Scientist: Which surface of the target, a TfoX N-terminal domain-containing protein from Yersinia enterocolitica, does this nanobody cover? Here are the sequences.

Target: MKKVSEHKIMQARCRFDFLGQITVRSQFGGYGLLANNIMFAVVSEGELYLRANDLVENLFRTRGMVNLVYAKRGLPVSLRYYWVDSALWEDDLALRHFAKQSYKGAKSEVLSKKVPGSFEGFTQS

Starting nanobody: QVQLQESGGGSVQAGGSLRLSCVASGSTSNLLRMDWYRQAPGKQRELVAGIDDDGDTFYGDFVKGRFTISRDNAKNTVYLQMDSLKPEDTAVYYCAAIVRLSMFRMKRYWGHGTQVTVSS

Structure prediction before any mutation:
Amino acid sequence: MKKVSEHKIMQARCRFDFLGQITVRSQFGGYGLLANNIMFAVVSEGELYLRANDLVENLFRTRGMVNLVYAKRGLPVSLRYYWVDSALWEDDLALRHFAKQSYKGAKSEVLSKKVPGSFEGFTQS
Amino acid sequence: QVQLQESGGGSVQAGGSLRLSCVASGSTSNLLRMDWYRQAPGKQRELVAGIDDDGDTFYGDFVKGRFTISRDNAKNTVYLQMDSLKPEDTAVYYCAAIVRLSMFRMKRYWGHGTQVTVSS
Repeated sequence: MKKVSEHKIMQARCRFDFLGQITVRSQFGGYGLLANNIMFAVVSEGELYLRANDLVENLFRTRGMVNLVYAKRGLPVSLRYYWVDSALWEDDLALRHFAKQSYKGAKSEVLSKKVPGSFEGFTQS
Repeated sequence: QVQLQESGGGSVQAGGSLRLSCVASGSTSNLLRMDWYRQAPGKQRELVAGIDDDGDTFYGDFVKGRFTISRDNAKNTVYLQMDSLKPEDTAVYYCAAIVRLSMFRMKRYWGHGTQVTVSS
């Protein structure tokens, strides 16, 4: 685990424990954060990204957030994980709200028996 | 590095219009998004409008169709057309841009701001 990501993960565990039991799982290029065994965020290179779905994505975009895009065989692939910049990170009320919405959206997709591709898509890259 | 330069601010009476411009220069090949934010004294900075590299636009709830964001063909300049201005729109307006530095690293740059004053 890179030192800068380890520090961010330690901070995130404390800040998001209101969601439930926080666990960490190594993933391609980063670390998944799970609340109650549901992945709601990732940390990579010291940066935090919140998981989105159709329900919360417009909220994130309207807050000025951008999603991850990576190259797969030379083509861009968008991931539904949205960057938490320093301004949002320092805004405890907004961050708590957005993390809760991210978790709720992820939980809703699991309960609908649709497995969101974000967990598997992140590992495939 | 990215530098952002706003222009077009000024004073106008309620019901008037202004057009803000923001030019991005420097390492702009990986611009992901350009936005307009505003901040009035004693208030938190809030998103006014944004446009991403696909051309999708986003607006704060208070805009209610009064403002329009657009971008030039080179994608280095964004404009904010502000119509039907209200005294509540009085604020410093900031341009912001998000650039991808690497697969998992991004950075937001800010302009210096331009004052918009709407008198009743």

Colleague: It covers a helical stretch from Arg61 to Arg63, the following loop from Gly64 to Leu68, and nearby strands carrying Tyr49, Tyr70 and Trp83. The acidic Glu45 and Asp85 sit in loops. Numbering is sequential along each chain, with no antibody scheme. All structures and binding outcomes here are computed, and none has been checked by experiment.

Scientist: What does R100Q do in the nanobody's CDR3?

Colleague: It is predicted to bind worse. Arg100 only grazes the target's Val69, whereas Gln100 hydrogen-bonds to that residue's backbone, and the nanobody's Phe104 gains packing on the target's Tyr49. Those gains don't explain the decline, though losing the positive charge may matter. The starting design remains the incumbent, our best so far.

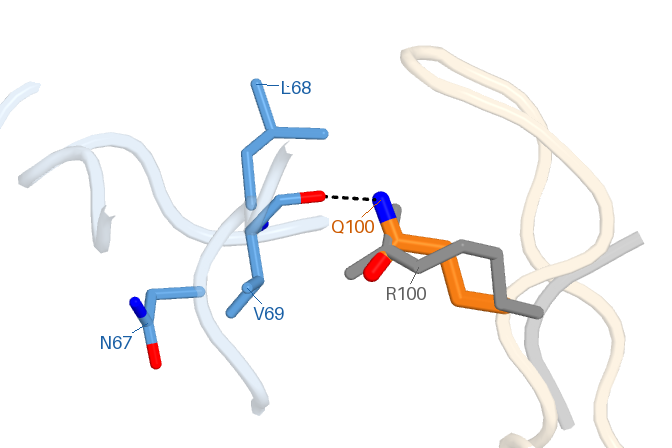
R100Q beside the target's Asn67, Leu68 and Val69, with the old side chain gray, the new one orange and target residues blue. Throughout, dashed lines are the polar contacts of just the one model drawn; only those that persist from model to model count as bonds in the text.

Scientist: And F104Y+R105G, further along that loop?

Colleague: That variant is predicted to bind far worse, with no reliable placement on the target. In the incumbent, Phe104 nestles against the target's Gly29, Ser44, Glu45, Leu68 and Phe122, while its backbone hydrogen-bonds to Tyr49. Arg105 lies against the target's Glu45. Tyrosine's hydroxyl may crowd the ring's site, and glycine removes a side chain and may loosen the loop. Either could be responsible.

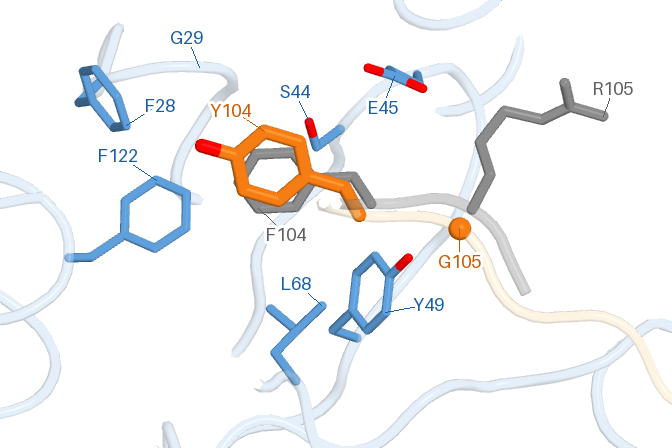
F104Y+R105G laid onto the incumbent's pose, near the target's Gly29, Ser44, Glu45, Tyr49, Leu68 and Phe122.

Scientist: How about R100L+F104W+R105Y?

Colleague: The predicted complex is greatly destabilized, and its geometry is too uncertain to show new contacts. Tryptophan may be too bulky for the space Phe104 fills. The variant also removes positive charge from both positions 100 and 105, the latter beside the target's acidic Glu45, so size is only one possible cause.

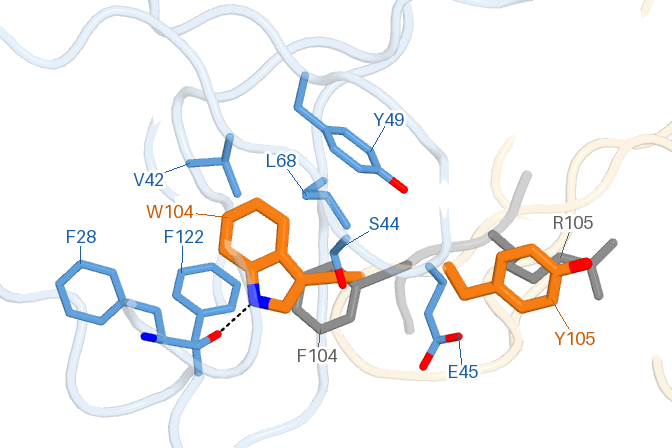
F104W and R105Y near the target's Phe28, Ser44, Glu45, Tyr49, Leu68 and Phe122.

Scientist: What happens with F58L+R100N+F104N?

Colleague: Predicted binding is much worse, and no dependable pose emerges. Phe58 in CDR2 normally rests against the target's Arg61, while Arg100 contributes little direct contact. A small, polar asparagine at 104 seems a poor substitute for a ring lying against the target's Leu68 and Phe122, but its effect isn't isolated.

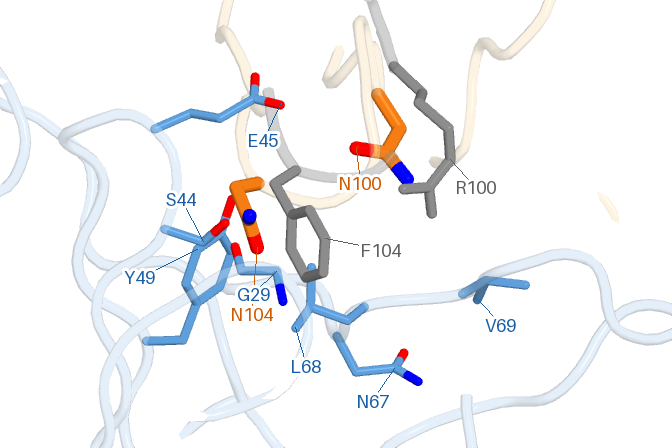
F104N and R100N laid onto the incumbent's pose, near the target's Gly29, Glu45, Tyr49, Leu68 and Val69.

Scientist: What about R33M+F104L+R108E?

Colleague: These are predicted to destabilize the complex severely, leaving the binding mode unresolved. Arg33 in CDR1 hydrogen-bonds to the backbone of the target's Arg61 and Met65 and lies against Gly64 and Val66. Arg108 in CDR3 hydrogen-bonds to the target's Gly64 backbone, leans on Trp83 and forms a salt bridge with Asp85. Methionine cannot donate those bonds, glutamate would probably repel Asp85, and leucine lacks Phe104's flat face.

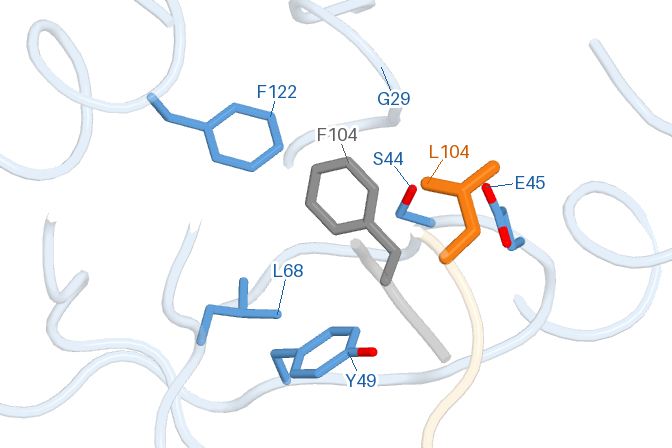
F104L laid onto the incumbent's pose, among the target's Gly29, Ser44, Glu45, Tyr49, Leu68 and Phe122.

Scientist: And R33N+D35N+F58Y, in CDR1 and CDR2?

Colleague: This one is expected to bind far worse, with no trustworthy arrangement of the chains. Asparagine at 33 is probably too short to reach the backbone that arginine bonds to. Asp35 only brushes the target's Gly64, and Tyr58 adds a hydroxyl to the ring that meets the target's Arg61. Their shares are unknown.

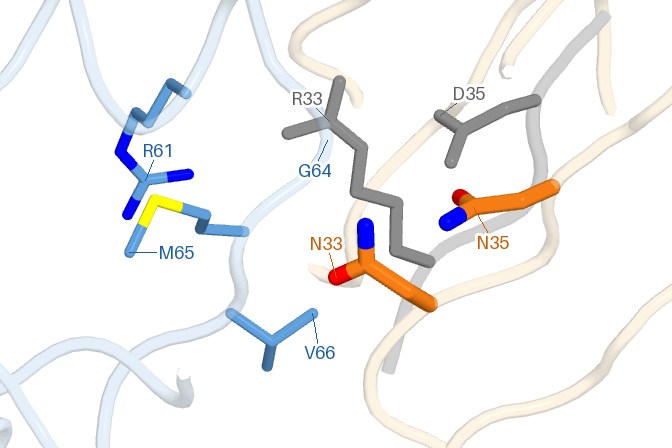
R33N and D35N near the target's Arg61, Gly64, Met65 and Val66.

Scientist: What does R33K do alone?

Colleague: It is predicted to bind much worse, again without a settled pose. Lysine keeps the positive charge, so charge alone appears insufficient. Arginine's broad, flat guanidinium group can donate hydrogen bonds to separate backbone carbonyls, here those of the target's Arg61 and Met65, which lysine's compact tip may be unable to span.

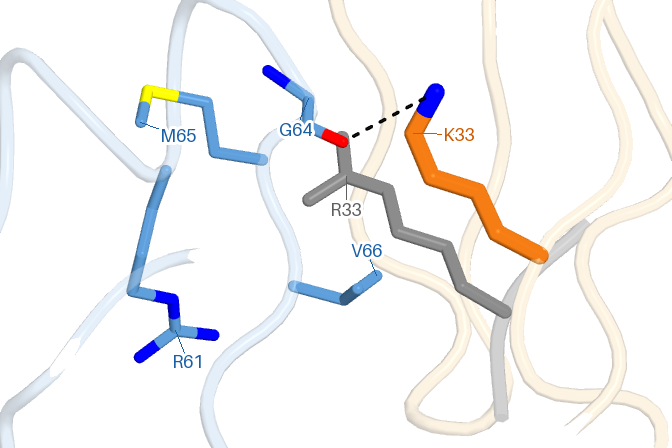
R33K beside the target's Arg61, Gly64, Met65 and Val66.

Scientist: How does D56I+Y59R fare in CDR2?

Colleague: The pair is predicted to destabilize the complex greatly, and the nanobody's position becomes uncertain. Asp56 forms a salt bridge with the target's Arg61, which isoleucine cannot make. Tyr59 only skims the target's Thr62, but arginine there adds positive charge near an already basic helix. Both could contribute.

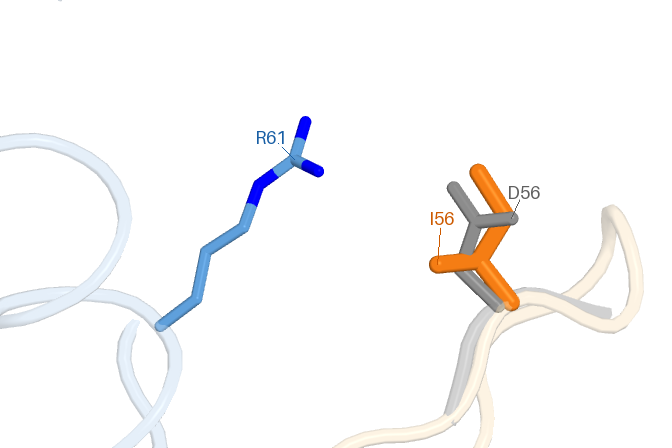
D56I laid onto the incumbent's pose, beside the target's Arg61.

Scientist: What about R108N?

Colleague: Much worse binding is predicted, with no convincing pose. Arg108's length lets it lie along the target's Trp83 while reaching the Gly64 backbone and Asp85. Short, neutral asparagine cannot form the salt bridge and probably misses the rest. The starting design is still the incumbent.

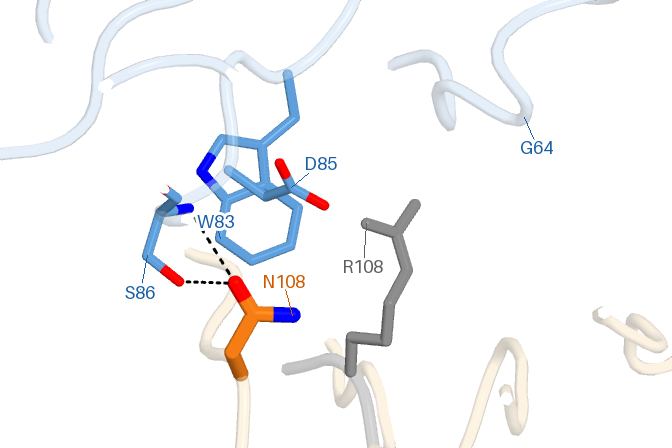
R108N near the target's Gly64, Trp83, Asp85 and Ser86.

Scientist: And L32I+R100K?

Colleague: This variant is predicted to bind better and becomes the incumbent. Ile32 in CDR1 grazes the target's Val66, just as leucine does. Lys100 gains a hydrogen bond to the target's Val69 backbone, and the nanobody's Met106 gains packing on the target's Tyr49. Glutamine makes that bond too, yet fares worse, so combining it with a positive charge may be what helps, although L32I could share the credit.

There are losses as well. Arg33 gives up its bond to the target's Arg61 backbone and its packing on Gly64, and Asp56 loses its salt bridge, so those particular contacts appear dispensable here.

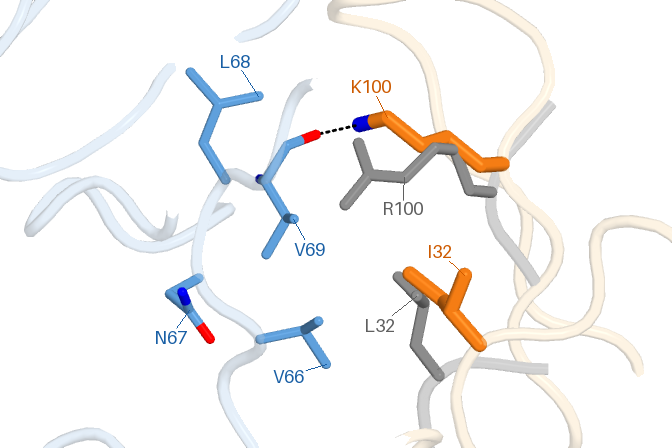
R100K and L32I beside the target's Val66, Asn67, Leu68 and Val69.

Scientist: What does I98V do on top of that?

Colleague: It is predicted to stabilize the complex, so it carries forward. In the incumbent, this CDR3 isoleucine packs against the target's Val66. Valine, one carbon smaller, meets Trp83 instead, and the nanobody's Met106 gains contact with the target's Leu68. The trimmed side chain may let the loop settle more comfortably on this hydrophobic patch.

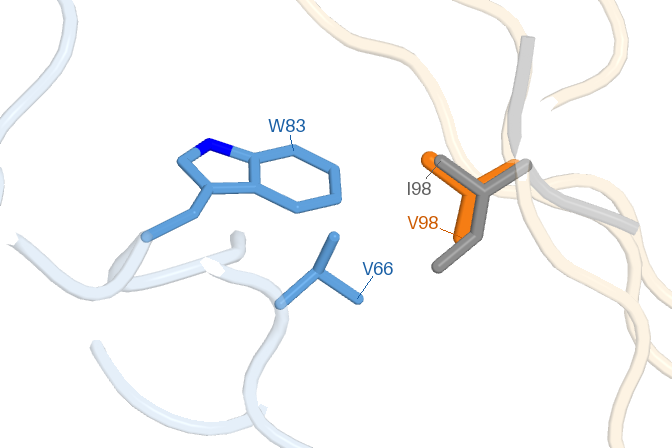
I98V beside the target's Val66 and Trp83.

Scientist: How about R33Q+F58L+Y59K?

Colleague: Predicted binding is far worse, so the incumbent stays. Arg33 packs on the target's Val66, whereas Gln33 only brushes it and Gly64. Leu58 keeps the contact with the target's Arg61, but Lys59 loses tyrosine's light touch on Thr62. In CDR3, Val98 picks up the target's Val66 while Met106 loses Leu68. Given R33K, I suspect position 33, but this variant doesn't separate the mutations.

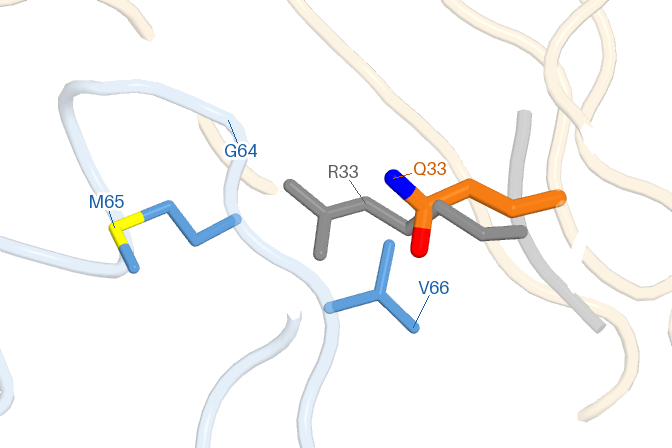
R33Q near the target's Gly64, Met65 and Val66.

Scientist: What happens with D54G+F58V+M103L?

Colleague: Together they are predicted to bind better, giving a new incumbent. Val58 packs on both Arg61 and Thr62 of the target, where phenylalanine meets only Arg61. Asp56 regains its salt bridge to that arginine, and the backbone of the nanobody's Thr57 hydrogen-bonds to it too. A smaller side chain at 58 may let CDR2 approach the helix more closely. Position 54 has no lasting target contact before or after, and Leu103 in CDR3 rests on the target's Tyr70 as methionine does. No single mutation can claim the gain.

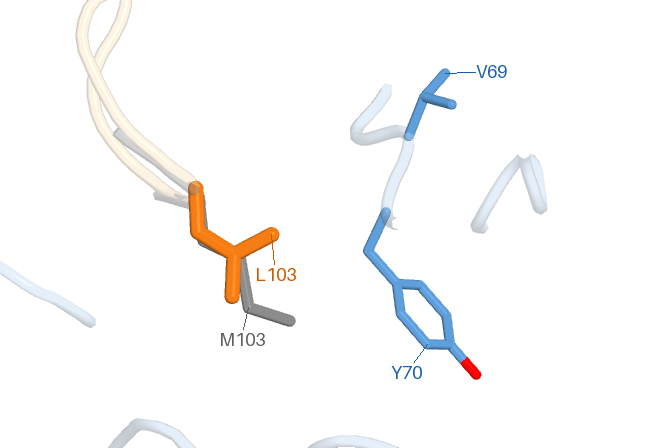
M103L beside the target's Val69 and Tyr70.

Scientist: And R33L+D56T+L103S?

Colleague: They are predicted to destabilize the complex sharply, with no clear docking arrangement. Leucine replaces the arginine lying on the target's Val66, threonine cannot keep the salt bridge to Arg61, and serine offers little nonpolar surface to Tyr70. Any of these could hurt, and none is kept.

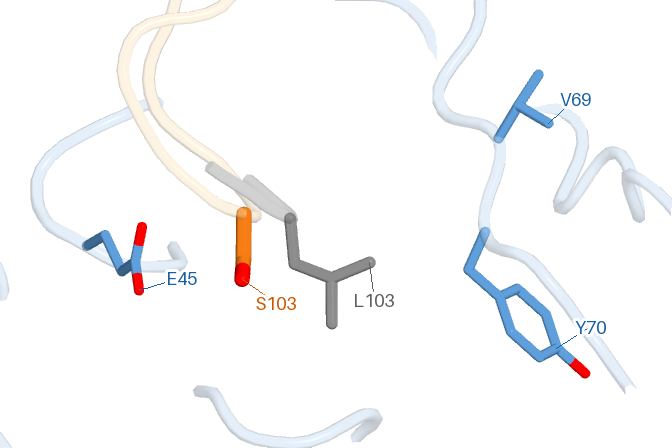
L103S near the target's Glu45, Val69 and Tyr70.

Scientist: What about V58R+F104P+R108H?

Colleague: That variant is predicted to bind far worse and lacks a credible pose. Arg58 would put a positive charge against the target's Arg61. Proline removes Phe104's aromatic ring and backbone NH, putting the bond to Tyr49 at risk. Histidine is shorter than Arg108 and mostly neutral, a doubtful partner for the target's Asp85. The individual effects remain unknown.

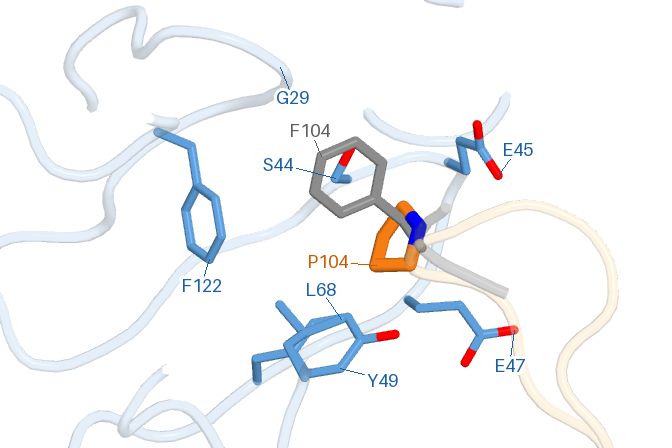
F104P laid onto the incumbent's pose, near the target's Gly29, Ser44, Glu45, Tyr49, Leu68 and Phe122.

Scientist: Which design is best overall?

Colleague: The one carrying L32I+D54G+F58V+I98V+R100K+M103L, which is predicted to bind far better than the start, with a confidently modelled interface.

Its sequence is: QVQLQESGGGSVQAGGSLRLSCVASGSTSNLIRMDWYRQAPGKQRELVAGIDDGGDTVYGDFVKGRFTISRDNAKNTVYLQMDSLKPEDTAVYYCAAVVKLSLFRMKRYWGHGTQVTVSS

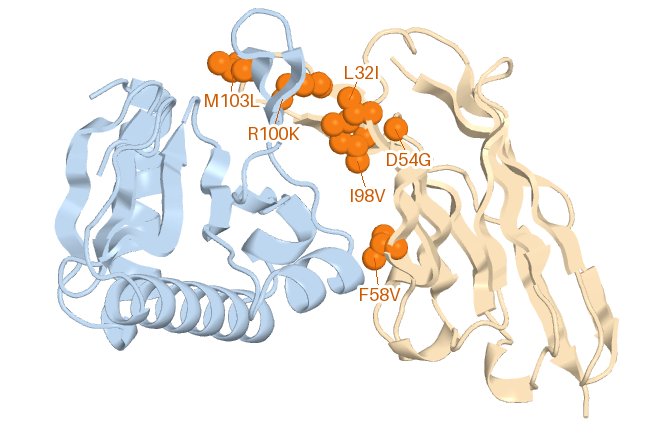
The whole final complex, with the target pale blue, the nanobody pale orange and side chains that differ from the start as orange spheres.

Scientist: So what does this target want from a binder?

Colleague: The predictions favor arginine at nanobody positions 33 and 108, against the target's Val66 and its Gly64, Trp83 and Asp85 cluster, respectively. A single substitution at either is very costly. They also favor keeping Phe104 against the target's Leu68 and Phe122, although it is only ever changed alongside other residues.

Around these, the best design uses hydrophobic Leu103 on the target's Tyr70 and Met106 on Val66, Leu68 and Trp83, with a compact valine at 98. Lys100 bonds to the target's Val69 backbone, while Ser102 and Arg105 meet Glu45. At the target's helix, acidic Asp56 and small, nonpolar Val58 suit Arg61 and Thr62, with framework Leu47 packing alongside.

The predictions argue against shortening or neutralizing either key arginine and against glutamine at 100. More tentatively, they disfavor replacing Phe104, removing the acid at 56, or adding positive charge at 58 or 59.